# Mutations in a minibinder against Bacillus subtilis uracil-DNA glycosylase

Target, uracil-DNA glycosylase: MKQLLQDSWWNQLKEEFEKPYYQELREMLKREYAEQTIYPDSRDIFNALHYTSYDDVKVVILGQDPYHGPGQAQGLSFSVKPGVKQPPSLKNIFLELQQDIGCSIPNHGSLVSWAKQGVLLLNTVLTVRRGQANSHKGKGWERLTDRIIDVLSERERPVIFILWGRHAQMKKERIDTSKHFIIESTHPSPFSARNGFFGSRPFSRANAYLEKMGEAPIDWCIKDL

Starting binder, 63 residues: QKIIVSDDEITRFDSALQYLLEKENTRYDDLIQAIINAKTTEEARRLLQEFVAKVDALKAADQ

The two are predicted to dock like this:
Amino acid sequence: MKQLLQDSWWNQLKEEFEKPYYQELREMLKREYAEQTIYPDSRDIFNALHYTSYDDVKVVILGQDPYHGPGQAQGLSFSVKPGVKQPPSLKNIFLELQQDIGCSIPNHGSLVSWAKQGVLLLNTVLTVRRGQANSHKGKGWERLTDRIIDVLSERERPVIFILWGRHAQMKKERIDTSKHFIIESTHPSPFSARNGFFGSRPFSRANAYLEKMGEAPIDWCIKDL
Amino acid sequence: QKIIVSDDEITRFDSALQYLLEKENTRYDDLIQAIINAKTTEEARRLLQEFVAKVDALKAADQ
């Protein structure tokens, strides 16, 4: 079996890659990448796990599936590659960041600086067909990403889970809340943000939990590029 | 005012909006704003249904 992930994640997840559900998913992905336009680039599928090791996770931000527009997805929930227009949900995230902490609105939408500080930017479904939201839902990705949540929940050192919208909040049952912290609100989509996302202050609240744990805070402010 | 939206409604709104943004199409900006500013769940859902239908028609015409 070829090692797909850095050692910290591989030691937690390697048995999943041998299971029939993942073998079926892998075969489906081979066909899809050959016959369709699939995002992100196959080399970026596991970028959330690349940028943030299992042991370094301080905060999890769950997304659903990747952006389905050309050039957007980089394997990190809500994040877009530099030079790409900020999608509407990400614009709302940056508005709340400014209101919550006072950060300037950045001139790009890459959240790589968060990932490098221990923010696991994890979608529950890791691939998507161009223009077809949720097109790879129910194909096996959720079983793997549920296992990622499970191994983080089993960890003794606490994790803060930021759960925007009902989809993410359905994952609460997997999280041991005697050890870990939950921050939740409505989804940052323009369709829902005014109904609970704006004013939820998830960034300062996450840092307050980190302080209680004796951990370094996240510098949520993003430098212009 | 509390507006209750489902995950499916969020996905349909976001996908339709993304299509317009990708095409740089501002034709439905007033409708988008009306959806965002809706005062009731019923109004939001009715406007969303209209919006999705209009964008679907635009997609069909573009092909």

The site consisted mostly of target loops. Target Phe191 was surrounded by binder Val5, Phe13, Ile35, Ala44 and Leu48, with target Pro190 and Arg194 nearby. The binder's first helix ran from target Arg166 and His167, past His187 and Ser189, to Pro88.

All structures were modelled, and effects on binding were predicted from those models rather than measured. Each candidate was made from, and compared with, the template, meaning the best design so far.

## Candidate 1

The p.Ile10Tyr/p.Ser15Gln/p.Ile36Gln/p.Asn37Glu candidate was far less likely to bind, by the model. Binder Ile10 had rested against target His187, and Ile36 against target Pro190. Enlarging one isoleucine and making the other polar may have spoiled that fit, but the binder could not be placed reliably.

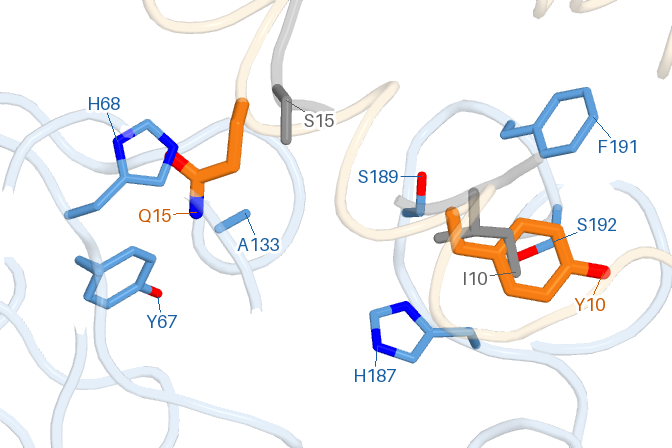
Binder p.Ile10Tyr/p.Ser15Gln near target His68, His187 and Phe191, with old side chains gray, new ones orange and target residues blue. Each close-up shows one of several predicted models, with close polar atoms joined by dashes; the text counts only contacts that most of the models share.

## Candidate 2

Together, p.Leu17Lys/p.Gln18Ser were predicted to be very harmful. In the first helix, Leu17 had packed against target Pro88, while Gln18 grazed target Gln72. A charged lysine plausibly suited the nonpolar proline ring poorly, although the new pose was too uncertain to show this.

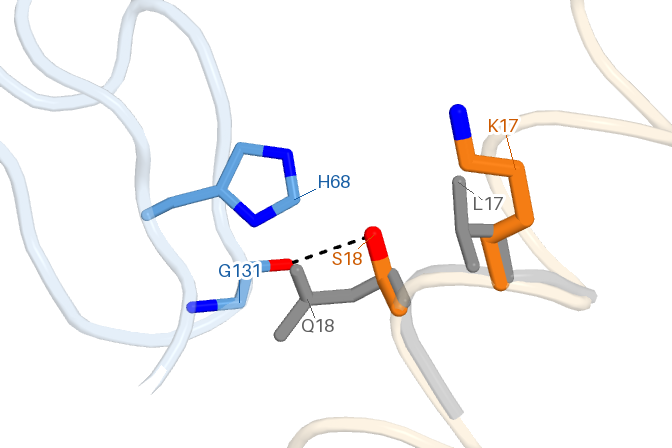
Binder p.Leu17Lys/p.Gln18Ser near target His68 and Gly131, with the old binder superposed on the new pose.

## Candidate 3

With p.Ile3Val/p.Thr11Ile/p.Gln18Thr/p.Ile35Val, the design was expected to be a much weaker binder. Ile11 gained packing against target Gln64 and Asn134, and Thr18 against target His68. Val3 traded packing on target Asn195 for a backbone hydrogen bond, and Val35 still met target Phe191. These contacts did not explain the decline.

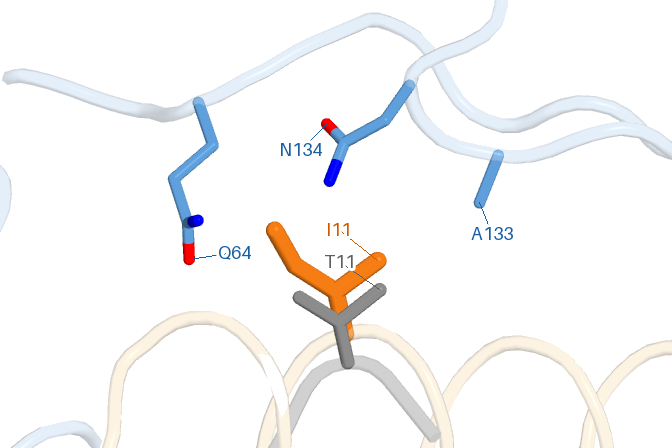
Binder p.Thr11Ile beside target Gln64, Ala133 and Asn134.

## Candidate 4

The mutation p.Val5Ile was predicted to stabilize the complex slightly and entered the template. In the binder's N-terminal loop, isoleucine kept valine's contact with target Phe191 and also reached Ser192. Its extra carbon probably filled a little more space against this target loop.

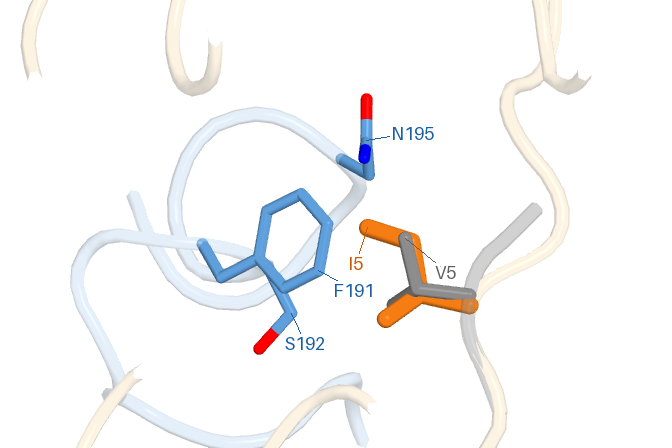
Binder p.Val5Ile beside target Phe191, Ser192 and Asn195.

## Candidate 5

The pair p.Asp14Asn/p.Ile35Val was predicted to be harmful. Binder position 14 kept its hydrogen bond to target Ser189, and position 35 its packing on target Phe191. A neutral amide may have accepted that bond less well than a carboxylate, or valine may have covered the ring less fully.

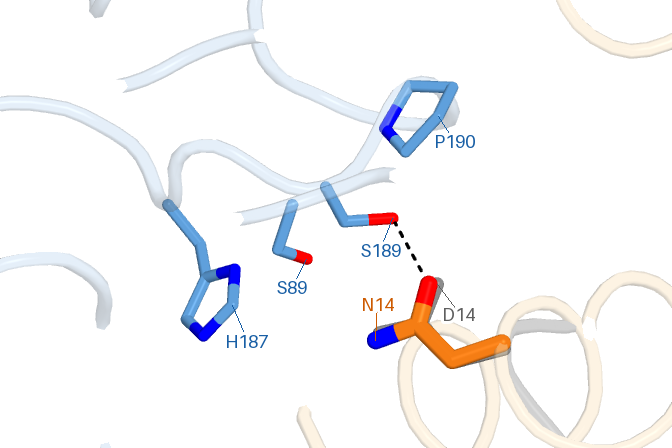
Binder p.Asp14Asn among target Ser89, His187, Ser189 and Pro190.

## Candidate 6

By the model, p.Ile5Val/p.Ser6Thr/p.Gln18Asn/p.Glu24Asp made binding less likely. Asn18 formed a hydrogen bond with target Gln72, and loop residue Asp24 a salt bridge with target Lys85. However, binder positions 5, 7 and 21 lost packing on target Ser192, Arg166 and Pro88, respectively, perhaps outweighing those polar gains.

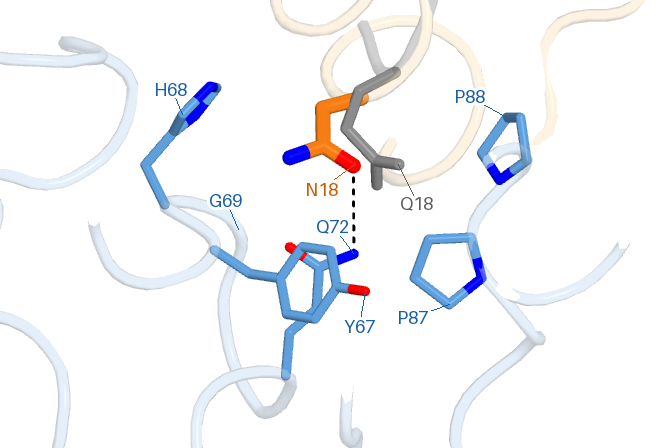
Binder p.Gln18Asn near target His68, Gln72 and Pro88.

## Candidate 7

The mutation p.Glu22Met was predicted to be harmless but offered no clear gain, so it was not kept. Glutamate, late in the first helix, had only brushed target Gly69 and Pro70, and methionine found no lasting partner. There was apparently little to lose.

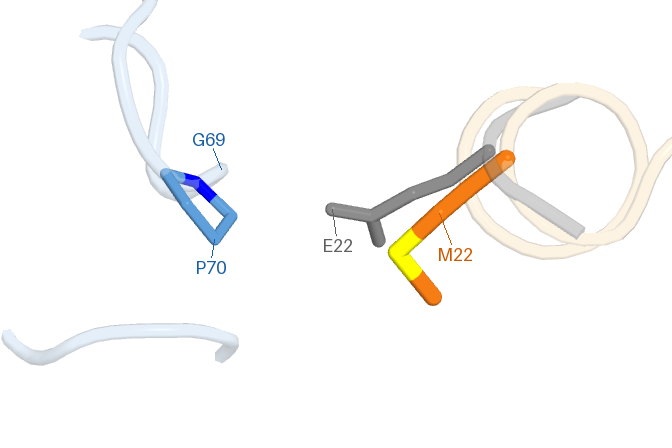
Binder p.Glu22Met with target Gly69 and Pro70.

## Candidate 8

On its own, p.Phe13Val was predicted to destabilize the complex greatly. Phenylalanine had reached from the first helix to both target Pro190 and Phe191, whereas valine met only Phe191. The broad aromatic ring was probably needed to span both, and β-branched valine is also less suited to a helix.

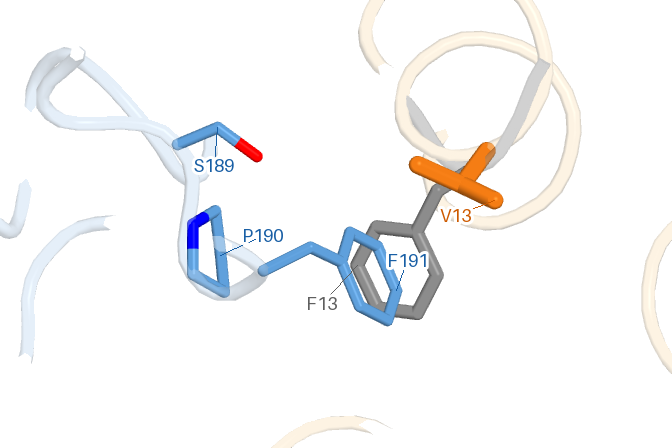
Binder p.Phe13Val beside target Ser189, Pro190 and Phe191.

## Candidate 9

The p.Ile5Val/p.Glu9Asp/p.Glu24Asp/p.Asn37Glu candidate was expected to be a weaker binder. Asp9 packed against target Phe191, and Asp24 paired with target Lys85. Position 37 now bonded to target Arg194 through the backbone, and binder Asp7 lost its packing on target Arg166. No single cause could be separated.

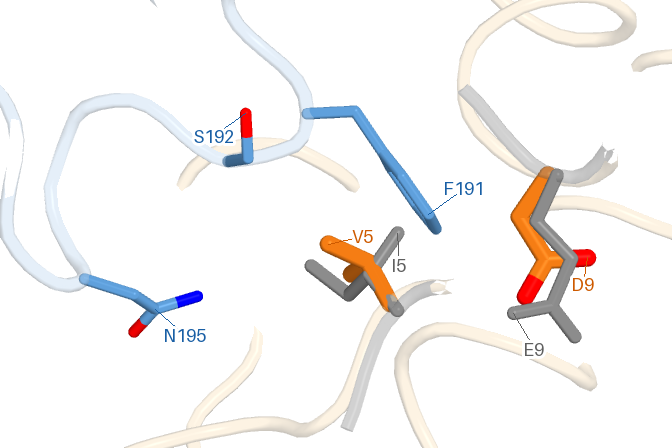
Binder p.Ile5Val/p.Glu9Asp near target Phe191, Ser192 and Asn195.

## Candidate 10

The truncation p.Leu17Ala was predicted to be very harmful. Alanine scarcely reached target Pro88, against which leucine had packed, and binder Leu21, one turn along, also lost that contact. New hydrogen bonds to target Gln64 and Ser89 apparently did not compensate for uncovering the proline.

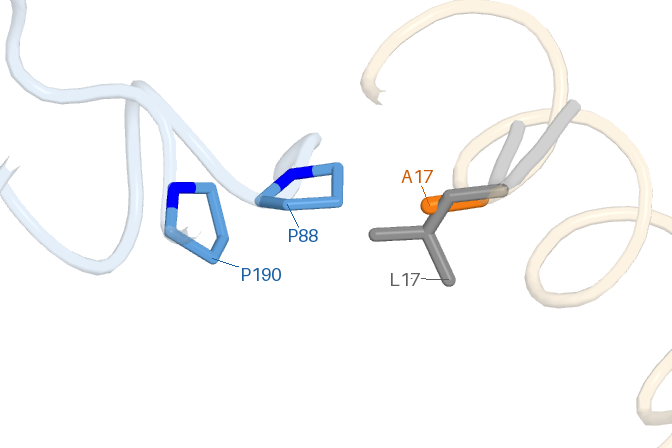
Binder p.Leu17Ala with target Pro88 and Pro190.

## Candidate 11

Combining p.Thr11Ile/p.Asp14Asn/p.Glu22Ile/p.Glu24Asp left the design far less likely to bind, by the model. No dependable pose emerged. Of the replaced residues, only Asp14 had made a firm contact, its hydrogen bond to target Ser189, so losing its charge was one possible cause.

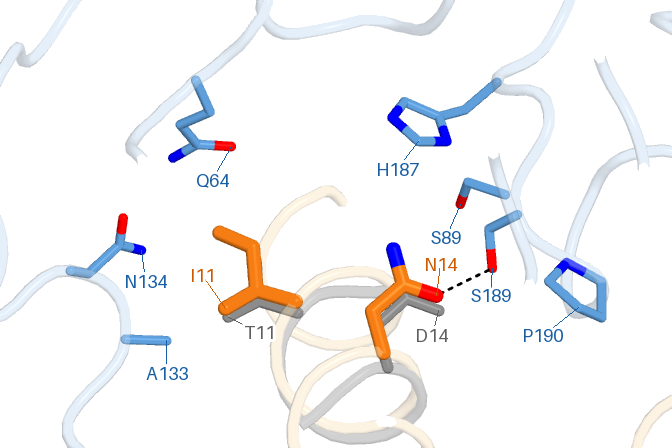
Binder p.Thr11Ile/p.Asp14Asn near target Gln64, Asn134 and Ser189.

## Candidate 12

The shortening mutations p.Gln18Asn/p.Glu24Asp were predicted to destabilize the complex. Position 18 remained in marginal contact, while Asp24 gained a salt bridge to target Lys85. As in candidate 6, binder Leu21 came away from target Pro88, suggesting that the added ion pair did not repay the lost nonpolar packing.

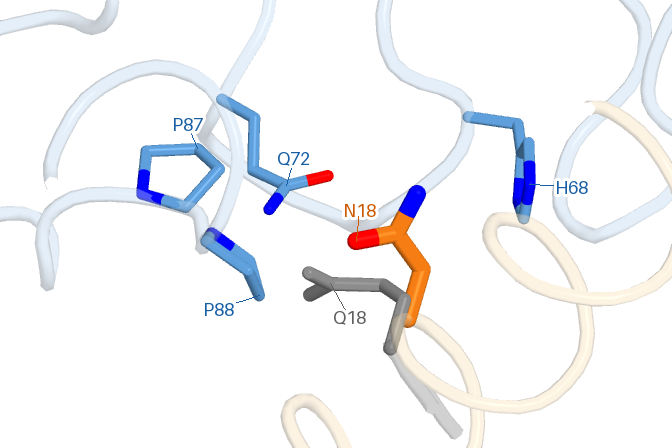
Binder p.Gln18Asn among target His68, Gln72, Pro87 and Pro88.

## Candidate 13

With p.Thr11Gln/p.Glu24Gln, a much weaker binder was expected. Where threonine had barely made contact, Gln11 packed on target Gln64 and hydrogen-bonded to Asn134, while binder position 24 stayed unengaged. Binder Phe13 lost target Pro190, so the longer side chain at position 11 may have displaced the helix.

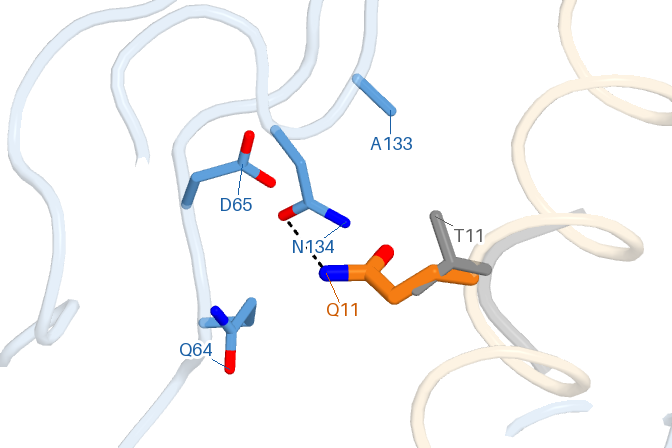
Binder p.Thr11Gln beside target Gln64, Asp65, Ala133 and Asn134.

## Candidate 14

The set p.Ile5Tyr/p.Glu9Trp/p.Phe13Tyr/p.Leu21Met was predicted to be severely harmful. Binder positions 5, 9 and 13 had all bordered target Phe191, and Leu21 had lain against target Pro88. Three larger aromatic side chains may have crowded Phe191, but the model settled on no trustworthy arrangement.

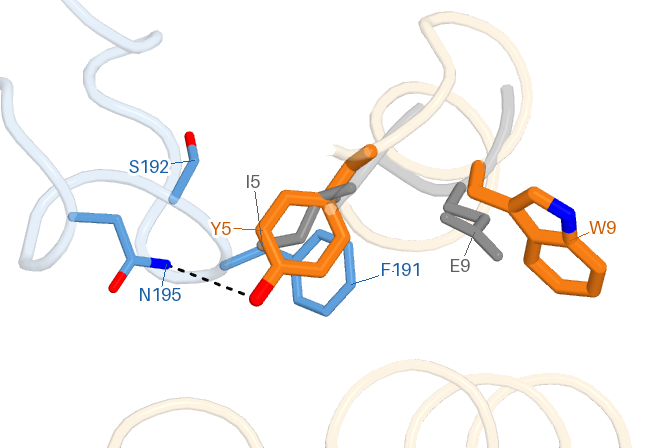
Binder p.Ile5Tyr/p.Glu9Trp near target Phe191, Ser192 and Asn195.

## Candidate 15

The p.Ile5Val/p.Asp14Asn/p.Glu24Asp/p.Ile36Val candidate was, by the model, much less likely to bind. Its placement was uncertain. Binder Ile5, Asp14 and Ile36 had all held the target loop from Ser189 to Ser192, so individually conservative changes may have loosened several attachments at once.

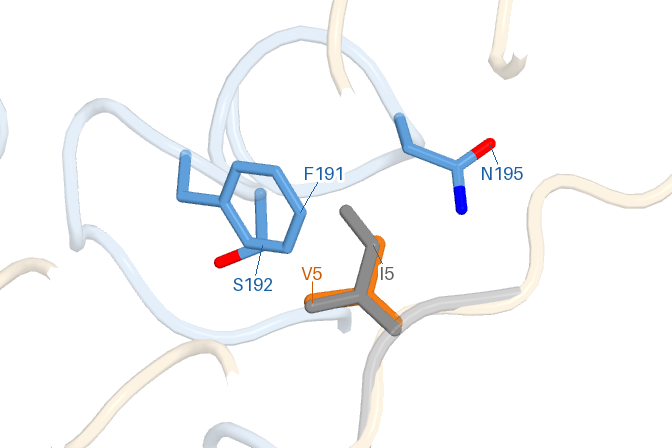
Binder p.Ile5Val with target Phe191, Ser192 and Asn195.

## Candidate 16

Introducing p.Ile5Val/p.Glu9Ser/p.Leu17Ala/p.Ile36Val was predicted to destabilize the complex greatly. Both valines preserved the earlier packing, and Ser9 met target Phe191. Binder positions 17 and 21, however, no longer packed on target Pro88. This echoed candidate 10, suggesting that p.Leu17Ala accounted for much of the loss.

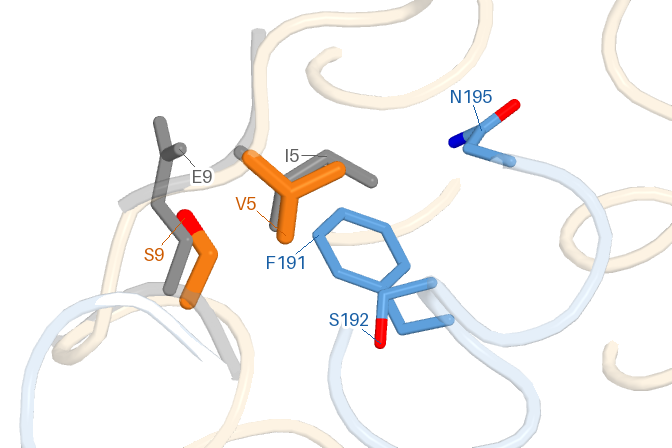
Binder p.Ile5Val/p.Glu9Ser beside target Phe191, Ser192 and Asn195.

## Candidate 17

The p.Ile5Val/p.Gln18Asn/p.Glu24Asp/p.Ala44Lys candidate was expected to be a stronger binder and became the template. In the third helix, Lys44 retained alanine's packing on target Phe191 and added a hydrogen bond to its backbone. Lysine can do both, having a long nonpolar stem and an amino tip suited to a carbonyl oxygen.

Val5, restored to its starting identity, gave up target Ser192, while Asn18 and Asp24 touched the target only lightly. These three mutations had also appeared in the unfavorable candidate 6, which made Lys44 the likeliest source of the gain, although it was never tested alone.

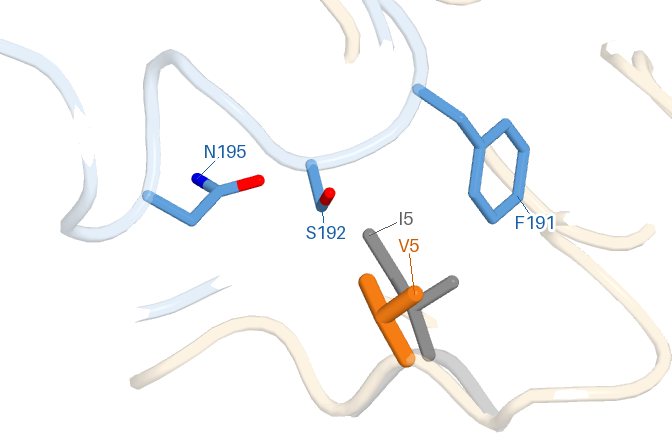
Binder p.Ile5Val near target Phe191, Ser192 and Asn195.

## Candidate 18

The pair p.Leu17Ala/p.Glu22Met was predicted to be slightly helpful and was carried forward. Ala17 again largely released target Pro88, but Met22 now packed against target Pro70 and Gln72. Binder Leu21 left target Pro88 and met Lys85, while binder Ser15 and Asn18 gained hydrogen bonds to target His68 and Gln72, respectively.

Separately, on the previous template, these mutations had been predicted to be very harmful and neutral. Here the smaller residue 17 may have let the helix settle toward the target's His68–Gln72 loop, although the pairing could not be distinguished from the change of template.

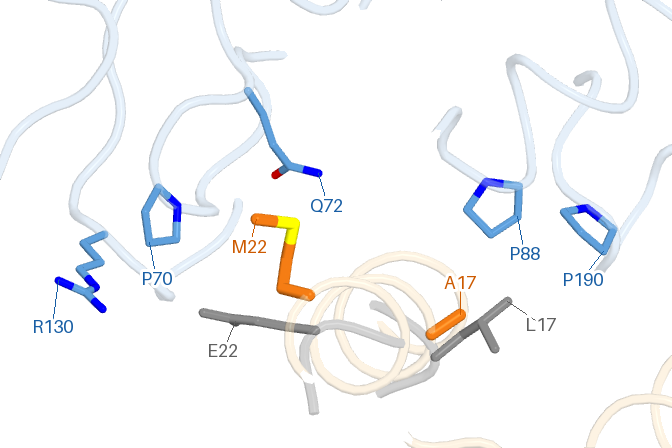
Binder p.Leu17Ala/p.Glu22Met among target Pro70, Gln72 and Pro88.

## Candidate 19

The mutation p.Ser6Thr left predicted binding essentially unchanged and was not adopted. Neither side chain at this loop position held steady contact with the target, although binder Met22 lost its packing on target Pro70. This neutrality supported the inference that Lys44, rather than the absence of Thr6, separated candidate 17 from candidate 6.

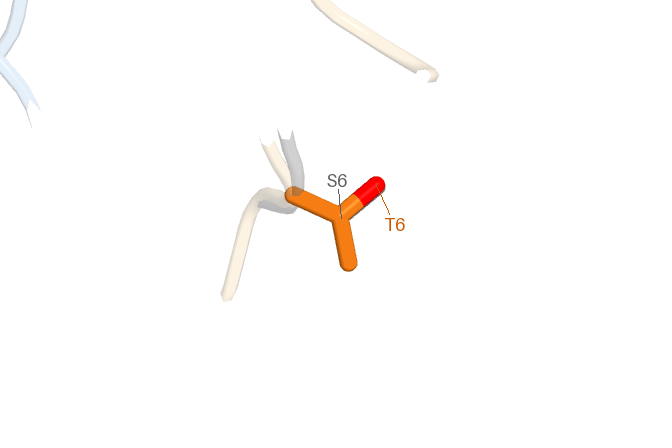
Binder p.Ser6Thr, with no target residue near enough to be drawn.

## Final design and target preferences

Candidate 18 was the best overall and was expected to be a far stronger binder than the starting design. It carried p.Leu17Ala/p.Gln18Asn/p.Glu22Met/p.Glu24Asp/p.Ala44Lys, and its interface was modelled with confidence.

Final binder: QKIIVSDDEITRFDSAANYLLMKDNTRYDDLIQAIINAKTTEEKRRLLQEFVAKVDALKAADQ

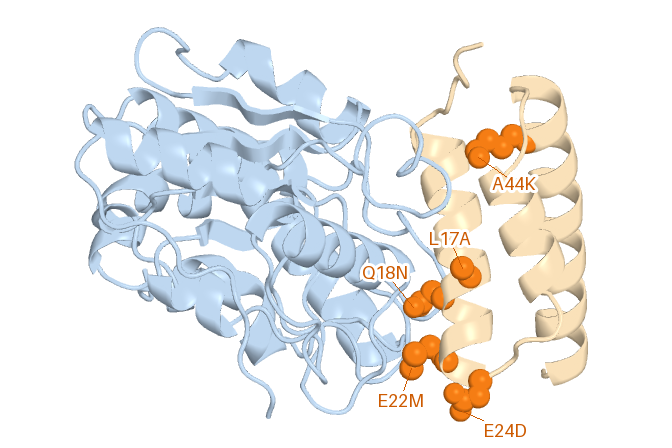
The final complex, with the target pale blue, the binder pale orange and side chains that differ from the start as orange spheres.

The predictions favored a nonpolar enclosure around target Pro190 and Phe191, built from binder Phe13 and aliphatic residues at positions 5, 35, 36 and 48. Lysine at 44 appeared to reinforce it by bonding to the target backbone. Around this core, binder Ile10 packed on target His187, while binder Asp7, Asp14 and Asn37 hydrogen-bonded to target His167, Ser189 and Arg194, respectively.

Farther along the first helix, the predictions favored either leucines at 17 and 21 covering target Pro88, or Ala17 with Met22 against target Pro70 and Gln72, supported by small polar residues at 15 and 18. They disfavored shrinking Phe13, or shrinking Leu17 outside that second arrangement. Less certainly, because the mutations came in groups, they also disfavored neutralizing Asp14, enlarging Thr11 and adding aromatic bulk around target Phe191.